The binder, an antibody Fv, covers a patch of a GFA family protein from Pseudomonadota that takes in a cysteine-rich stretch with a short helix, several strands, and loops bearing a glutamate and a tryptophan. All structures and binding effects described here are computed predictions, not laboratory measurements.

Target sequence: MSKQSGSCLCGKVKFSLETDNHSLSACHCSTCRKWSAGPLMTIMHNGKIQFENTEFIKNYNSSEWAERGFCSECGTHLYYHLKNSDQYSRMDT

Starting design: VH: EVQLVESGGGLVQPGKSLKLSCEASGFTDDDNWMHWVRQAPGRGLESVAYIKDDGGSTKYADAVKGRFTVSRDNAKNLLFLQMNILKSEDTAMYYCARRYKNNMYWGQGTMVTVSS VL: DIQMTQSPSSLPASLGDRVTINCQASQDVMGALNWYQQKPGKAPKLLIYYIDKLADGVPSRFSGSGSGRDSSFTISSLESEDIGSYYCQQAEDSLWTFGPGTKLEIK

Computed backbone of the complex, before any changes:
């Protein structure tokens, strides 16, 4: 387990987590392509993510079971989240 | 107690129309997408359509696109499926379903038989 | 549309057996993968959501696993009440897609 961290493009939203998963995944479904204008590139994470400056995170209810988070200032896509769970697919930032 | 009850099924001739209803009761959340799912006798489950809680987003399986219309009346807690130009392939048990908390609730189904 | 496949289509098994059903999606479903049990003449019942989470009231002998496009569903020790059909379902798109089903039978 190693601690990893990142931020949105403008730097307002920061995050950290502990994980041993460094595998990058690509989702090519139509919803992910519409949201990101390309394949959605993520790292799967099942656990807590520590966010800083969460007032800059907007959350979009993108399907019945899932929601997506992004920075309200710069639009950087931060996560895909299965509702009511610790299952995230975070952007590699 | 939460409950979903479908109605409006029956025997109908090809090319005719039928309107199904689903009445929801006991659900206390605001954000509820509603689904129609069908199952032909002896066959598997097939999604037919969904509608978002405010009615602003709908989507249809290719097999029913242009023939079926899903709608809802939130004041009466009703979900509808208008089925036009029915074909024998549409013969199935029709269920309504929705998520509530981390579970899925289904009605008992209403049978639609399309036969000459 | 996301296509779902399942194997096997029919699974004869003995009481007490460990049984496994496999499911494959045509694309990554981002963890939004559920499993249903359907008994003859009844509506489907949710057993597993989000690949590996048990729905309320579901016995612990049922489990799920998987990642990306591939998932599996396991009954650790088959009981007579487990007879029925089992379906995987993607819920990443709100227009759901189900696997073709697996009929579980006592041999």
């Amino acid at each position: 387990m190693s601690k990893q961290s990142g931020s949105c493009l403008c730097g307002k939203v920061k995050f950290s987590l502990e994980t041993d998963n460094h595998s990058l995944s690509a989702c090519h479904c139509s919803t992910c392509r519409k949201w990101s204008a390309g394949p959605l590139m993520t790292i799967m994470h099942n656990g807590k993510i520590q966010f800083e400056n969460t007032e800059f995170i907007k959350n979009y209810n993108s399907s019945e079971w899932a929601e997506r988070g992004f920075c309200s200032e710069c639009g950087t896509h931060l996560y895909y989240h299965l509702k009511n769970s610790d299952q995230y697919s975070r952007m590699d930032t | 107690e939460v409950q979903l009850v479908e109605s409006g099924g029956g025997l109908v001739q090809p090319g005719k129309s039928l309107k199904l209803s689903c009445e929801a009761s006991g659900f206390t959340d605001d954000d509820n997408w509603m689904h129609w799912v069908r199952q032909a006798p002896g066959r598997g489950l097939e999604s037919v359509a969904y509608i978002k809680d405010d009615g602003g987003s709908t989507k249809y399986a290719d097999a029913v696109k242009g023939r079926f219309t899903v709608s809802r009346d939130n004041a009466k807690n009703l979900l509808f499926l208008q089925m036009n130009i029915l074909k024998s392939e549409d013969t199935a048990m029709y269920y309504c379903a929705r998520r509530y908390k981390n579970n899925m609730y289904w009605g008992q189904g209403t049978m639609v038989t399309v036969s000459s | 549309d996301i296509q779902m496949t399942q194997s096997p289509s029919s699974l004869p098994a003995s009481l007490g057996d460990r049984v496994t059903i496999n499911c494959q999606a045509s694309q990554d479903v981002m963890g939004a993968l559920n499993w249903y049990q359907q008994k003859p003449g009844k509506a489907p019942k949710l057993l597993i959501y989000y690949i590996d989470k048990l729905a309320d009231g579901v016995p612990s002998r049922f489990s799920g696993s998987g990642s990306g496009r591939d998932s599996s569903f396991t009954i650790s020790s088959l009981e007579s009440e487990d007879i029925g059909s089992y379906y995987c379902q993607q819920a990443e798109d709100s227009l759901w897609t189900f696997g073709p089903g697996t009929k579980l039978e006592i041999k």

Numbering runs sequentially along each chain rather than following an antibody scheme. Binder residues are marked VH or VL, and unmarked residues belong to the target. Each candidate is compared with the parent sequence, the best design so far.

## Candidate 1

Does VL p.Tyr49Ser compromise predicted binding?

Result: Yes, the model says it does. This framework tyrosine packs against Trp65, and with serine no reliable pose emerges. The small hydroxyl side chain probably cannot replace the ring's broad surface.

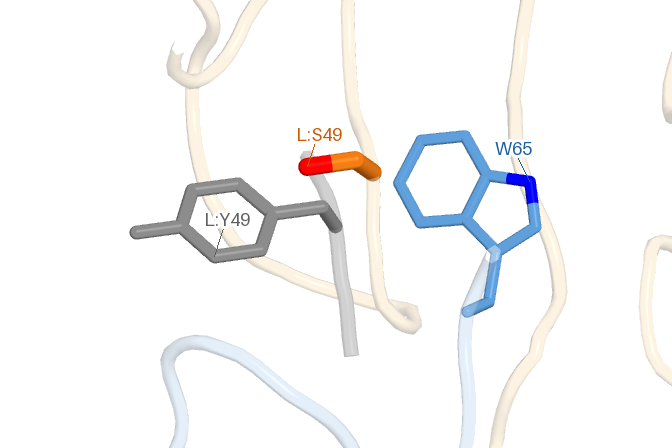
VL p.Tyr49Ser beside Trp65, with the old side chain gray, the new one orange and target residues blue. Each close-up shows one of several predicted models, with close polar atoms joined by dashes; the text goes by what most predictions agree on, which may be fewer bonds.

## Candidate 2

Does VH p.Arg99Phe improve predicted binding?

Result: No, it is computed to be roughly neutral. In CDR-H3, phenylalanine keeps arginine's packing against Glu64 and Trp65 but loses a backbone hydrogen bond to Glu64. A positive charge appears dispensable here.

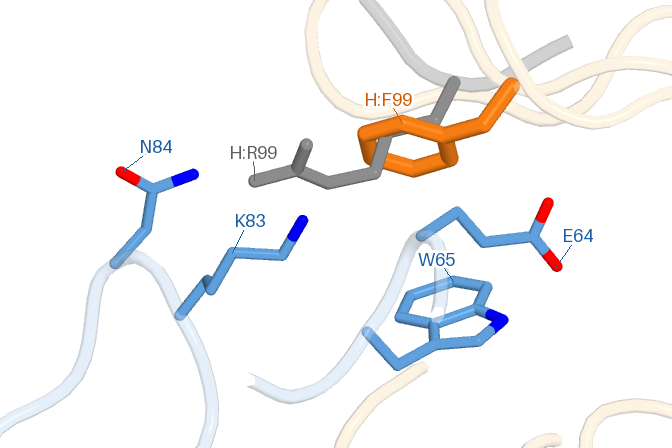
VH p.Arg99Phe with Glu64, Trp65, Lys83 and Asn84.

## Candidate 3

Is VL p.Ala91Tyr an upgrade for modelled binding?

Result: No, it is predicted to be a sideways move. Both residues touch Trp65 from CDR-L3. The larger ring finds no new partner, and a salt bridge gained between VH Asp31 and Lys83 brings no net advantage.

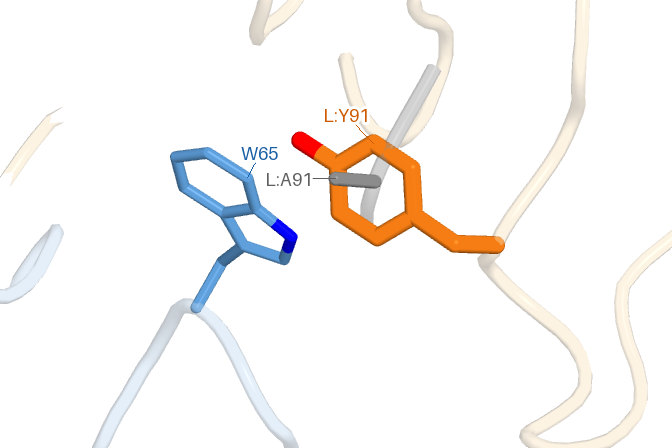
VL p.Ala91Tyr next to Trp65.

## Candidate 4

Does VL p.Ser94Ala do anything to predicted binding?

Result: Not really, it is modelled as neutral. This CDR-L3 serine only grazes Ser63 and Glu64, while alanine rests against Ser63. The hydroxyl seems to contribute little.

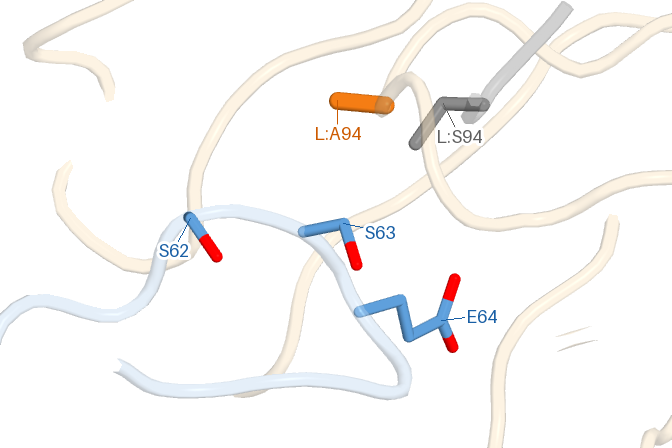
VL p.Ser94Ala with Ser62, Ser63 and Glu64.

## Candidate 5

Does the VL p.Ser94Tyr variant lose predicted affinity?

Result: No, computed affinity is preserved. Tyrosine leaves Ser63 and Glu64 to lie against Thr31, suggesting that there is room for bulk but little reward for it.

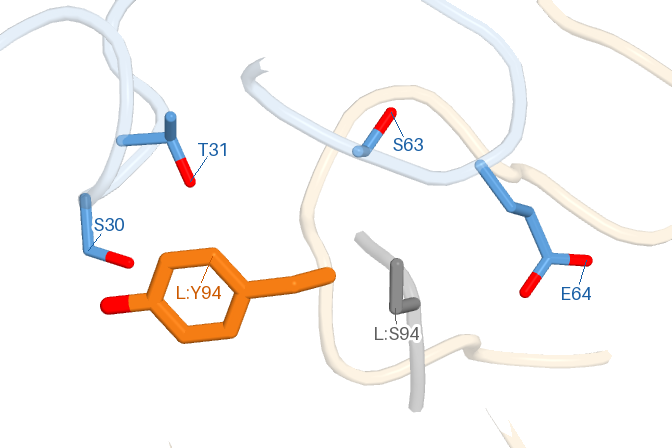
VL p.Ser94Tyr with Ser30, Thr31, Ser63 and Glu64.

## Candidate 6

Will VL p.Ala32Ile let the binder engage the target more strongly in the model?

Result: Yes, it is predicted to bind more strongly. From CDR-L1, alanine scarcely reaches Tyr80 and Leu82, whereas isoleucine packs against both and against Trp65. Its branched hydrocarbon probably fills a hydrophobic gap. This candidate becomes the parent sequence.

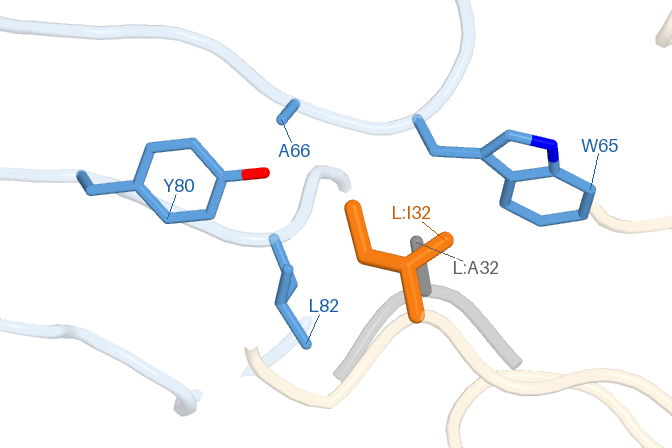
VL p.Ala32Ile among Trp65, Ala66, Tyr80 and Leu82.

## Candidate 7

Does VH p.Asn32Lys compromise predicted binding?

Result: No, it matches the parent sequence in the model. The CDR-H1 asparagine just brushes Glu64, and lysine makes no lasting target contact. An opposite charge nearby does not guarantee a salt bridge.

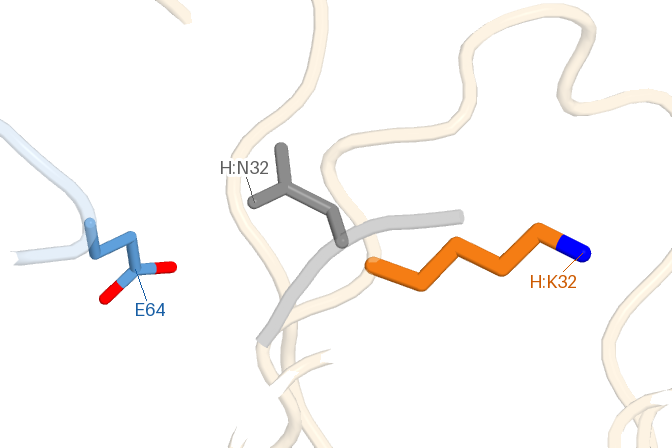
VH p.Asn32Lys shown with Glu64.

## Candidate 8

Does VL p.Gly31Gln improve predicted binding?

Result: No, the computed effect is roughly neutral. Glutamine turns a glancing CDR-L1 contact with Met44 and Leu82 into packing. However, VL Asp28 loses its hydrogen bond to Ser25 and VL Ala91 leaves Trp65, which may cancel the gain.

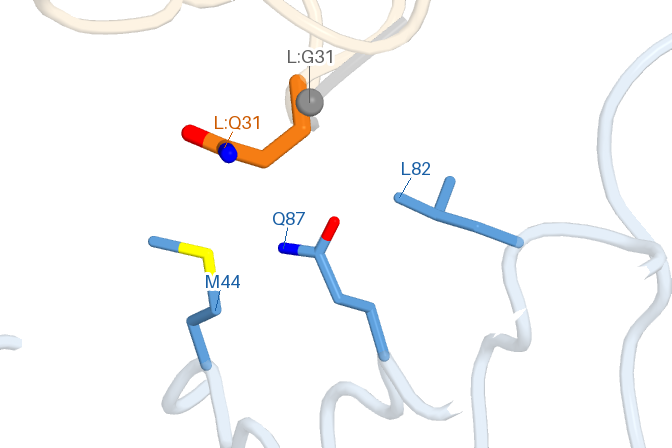
VL p.Gly31Gln with Met44, Leu82 and Gln87.

## Candidate 9

Is VL p.Gly31Tyr an upgrade for modelled binding?

Result: No, the prediction is another sideways move. Tyrosine also packs against Met44 and Leu82, with the same losses at Ser25 and Trp65. Either large side chain seems to trade one contact for another.

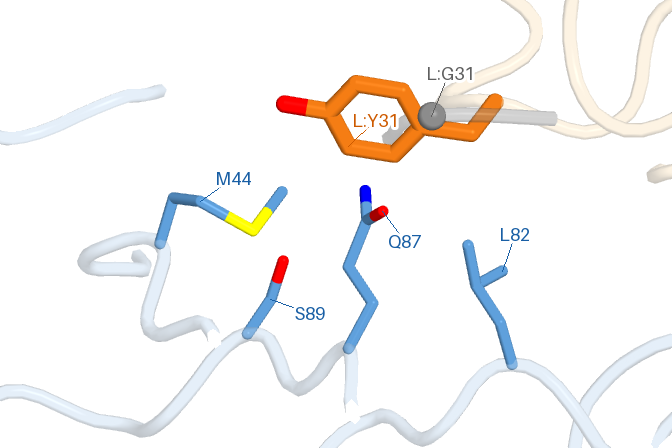
VL p.Gly31Tyr with Met44, Leu82, Gln87 and Ser89.

## Candidate 10

Does VL p.Met30Arg do anything to predicted binding?

Result: Yes, it strengthens binding in the model. In CDR-L1, methionine lies against Cys27, Thr42 and Tyr80. Arginine gives up Thr42 but adds Cys29, Cys32 and a backbone hydrogen bond to Tyr80, while VL Gln27 gains hydrogen bonds to Ser30. These additions apparently outweigh the nearby positive charge of Arg68. The mutation is carried forward.

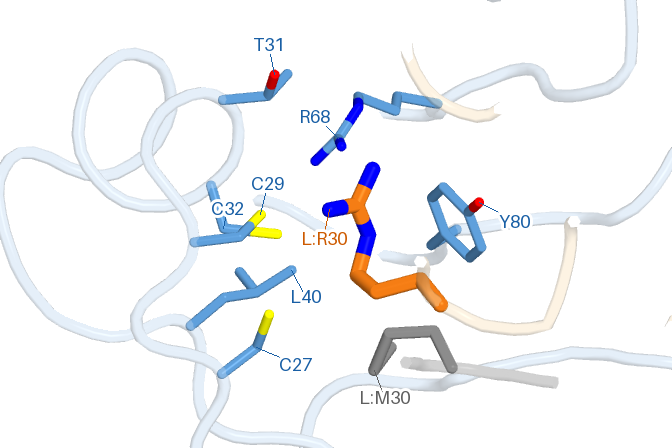
VL p.Met30Arg with Cys27, Cys29, Cys32, Arg68 and Tyr80.

## Candidate 11

Does the variant combining VH p.Ser57Thr and VL p.Ser94Pro lose predicted affinity?

Result: No, it gains computed affinity. Neither residue at VH 57, in CDR-H2, holds a steady target contact. VL Pro94 settles against Ser63, which serine only grazed, and VL Glu92 gains a hydrogen bond to Tyr80 while losing one to Thr31. Proline may stiffen CDR-L3, but neither mutation is tested alone, so neither can take the credit. Both enter the parent sequence.

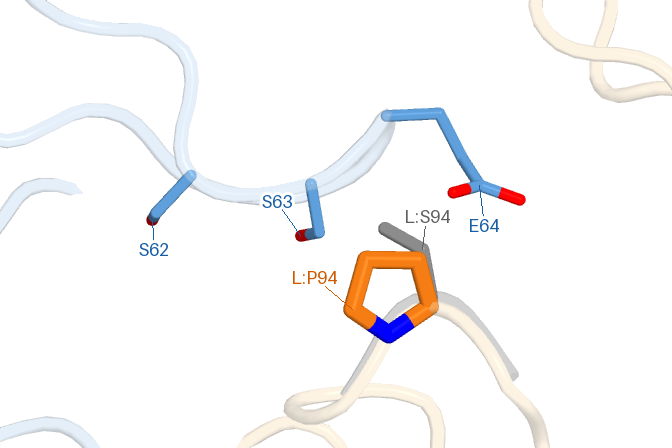
VL p.Ser94Pro with Ser62, Ser63 and Glu64.

## Candidate 12

Will VH p.Arg99Leu let the binder engage the target more strongly in the model?

Result: Yes, stronger binding is predicted. Leucine still packs against Glu64 and Trp65, although hydrogen bonds to Glu64 from this position and VL Trp96 disappear. The contacts do not explain the gain. A compact nonpolar shape may fit better, since phenylalanine gave no benefit, albeit in an earlier parent sequence. Leucine is kept.

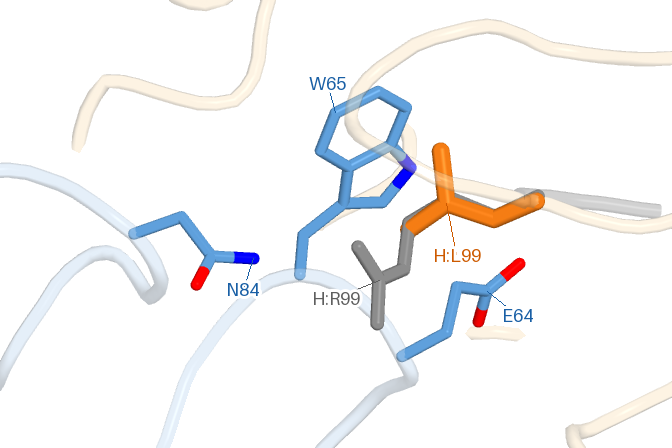
VH p.Arg99Leu with Glu64, Trp65 and Asn84.

## Candidate 13

Does VL p.Glu92Val compromise predicted binding?

Result: Yes, severely, according to the model. The CDR-L3 glutamate forms a salt bridge with Arg68 and a hydrogen bond to Tyr80. Valine's side chain can make neither, which may be why no dependable pose is found.

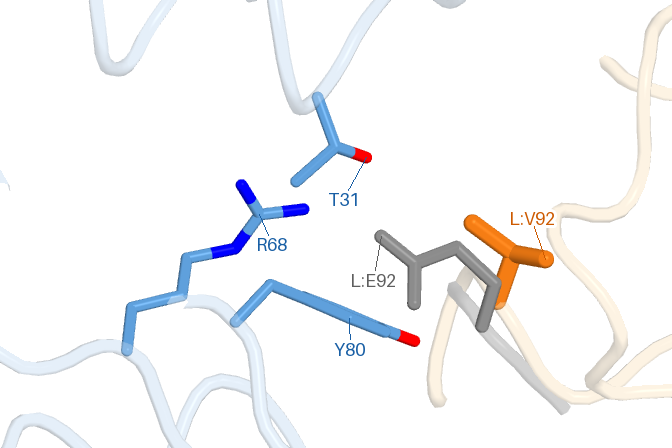
VL p.Glu92Val, laid onto the earlier design's pose, with Thr31, Arg68 and Tyr80.

## Candidate 14

Does VL p.Glu92Tyr improve predicted binding?

Result: No, it makes computed binding far worse. Tyrosine hydrogen-bonds to Arg68 and packs against Cys29, Thr31 and Tyr80, but the salt bridge and the hydrogen bond to Tyr80 are gone. Taken with valine, this suggests that the negative charge matters more than added surface.

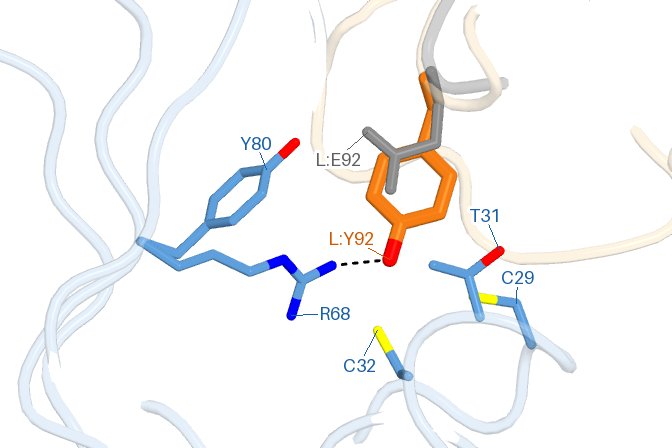
VL p.Glu92Tyr with Cys29, Thr31, Arg68 and Tyr80.

## Candidate 15

Is VL p.Tyr50Trp an upgrade for modelled binding?

Result: No, it is a steep predicted downgrade. The CDR-L2 tyrosine hydrogen-bonds to the backbone of Trp65 and Lys83 and packs against Trp65, Leu82 and Ser85. Tryptophan yields no trustworthy pose, plausibly because it is bulkier and lacks the hydroxyl.

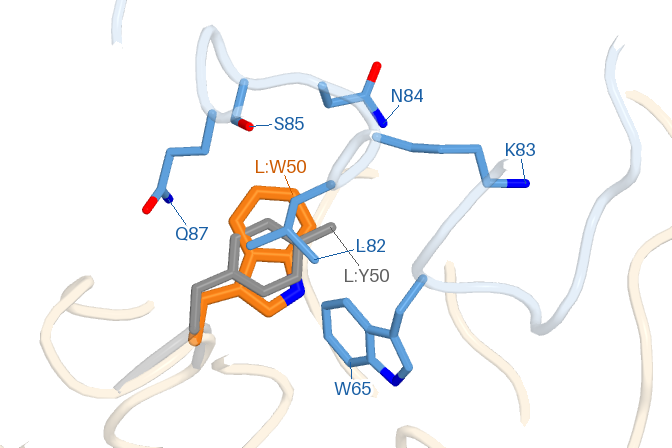
VL p.Tyr50Trp, laid onto the earlier design's pose, with Trp65, Leu82, Lys83 and Ser85.

## Candidate 16

Does VL p.Gln27Met do anything to predicted binding?

Result: Yes, it greatly weakens it in the model. Methionine keeps this CDR-L1 position against Cys29 but loses the hydrogen bonds to the side chain and backbone of Ser30. VL Arg30 also slips off Cys29. With the lengths so similar, glutamine's amide is the likely difference.

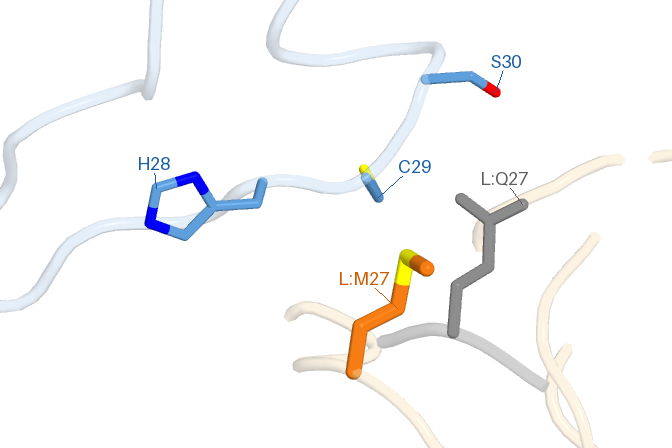
VL p.Gln27Met with His28, Cys29 and Ser30.

## Candidate 17

Does the variant combining VH p.Leu99Tyr and VL p.Tyr49Trp lose predicted affinity?

Result: Yes, computed affinity falls sharply. VH Tyr99 still packs against Glu64 and Trp65 and adds a hydrogen bond to Asn84, while VL Trp49 stays against Trp65. The contacts do not account for the drop. Larger rings may crowd Trp65, but neither mutation can be singled out.

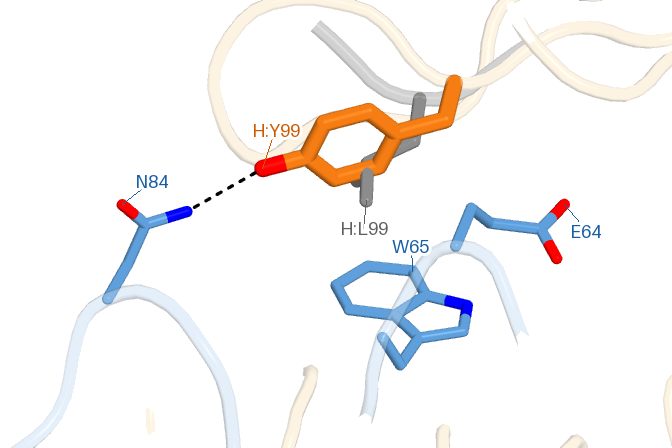
VH p.Leu99Tyr with Glu64, Trp65 and Asn84.

## Candidate 18

Will VL p.Arg30His let the binder engage the target more strongly in the model?

Result: No, it is predicted to bind far less strongly. Histidine retains the packing against Cys27, Cys29, Cys32 and Tyr80 and avoids the like charge near Arg68. It loses the backbone hydrogen bond to Tyr80 and a hydrogen bond arginine now makes to Ser89. Methionine also lacks these, so arginine's reach and polar contacts probably matter.

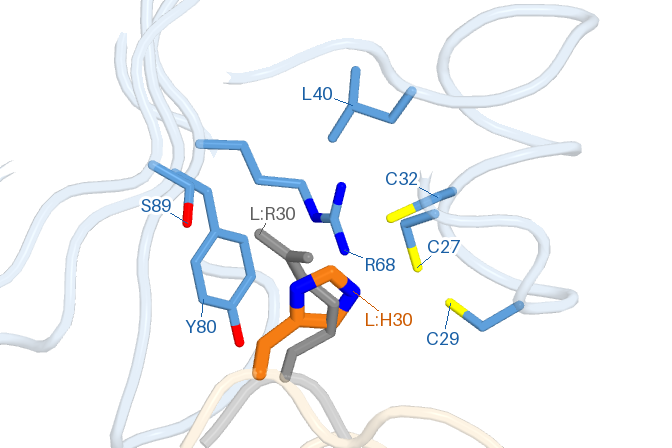
VL p.Arg30His with Cys27, Cys29, Cys32, Arg68, Tyr80 and Ser89.

## What the target wants

The best design is candidate 12, which carries VH p.Ser57Thr and p.Arg99Leu with VL p.Met30Arg, p.Ala32Ile and p.Ser94Pro. Its predicted binding is far better than the starting design's, and its interface is modelled with confidence.

Final design: VH: EVQLVESGGGLVQPGKSLKLSCEASGFTDDDNWMHWVRQAPGRGLESVAYIKDDGGTTKYADAVKGRFTVSRDNAKNLLFLQMNILKSEDTAMYYCARLYKNNMYWGQGTMVTVSS VL: DIQMTQSPSSLPASLGDRVTINCQASQDVRGILNWYQQKPGKAPKLLIYYIDKLADGVPSRFSGSGSGRDSSFTISSLESEDIGSYYCQQAEDPLWTFGPGTKLEIK

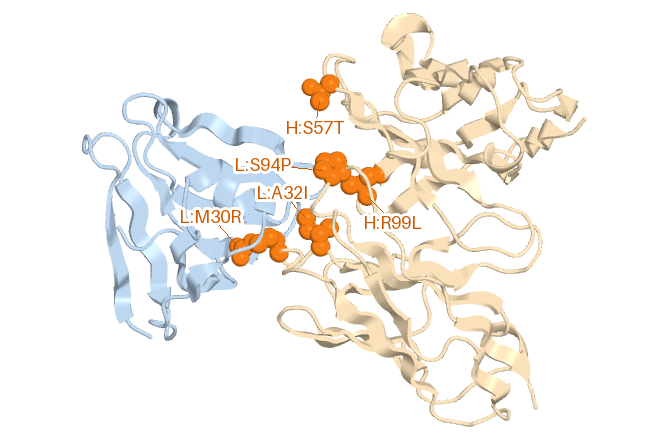
The whole final complex, with the target pale blue, the binder pale orange and the side chains that differ from the start as orange spheres.

Around Trp65 and Leu82, the predictions favor well-fitted hydrophobic packing: isoleucine at VL 32, leucine at VH 99, and tyrosines at VL 49 and VL 50, the latter also bonding to the target's backbone. VH Trp33, His35 and Met104 complete the contacts along Ser62 to Trp65, though they remain untested. VL Pro94 and VH Thr57 are supported only as a pair.

Near the cysteines and Arg68, the predictions favor specific polar groups: an amide at VL 27 for Ser30, a long arginine at VL 30 for Tyr80 and Ser89, and a carboxylate at VL 92 for Arg68 and Tyr80.

They argue against exchanging these groups for packing alone, shrinking VL 49 to serine, putting tryptophan at VL 50, or enlarging VH 99 and VL 49 together. The larger side chains tried at VL 31, VL 91 and VH 32, like tyrosine at VL 94, bring no predicted gain.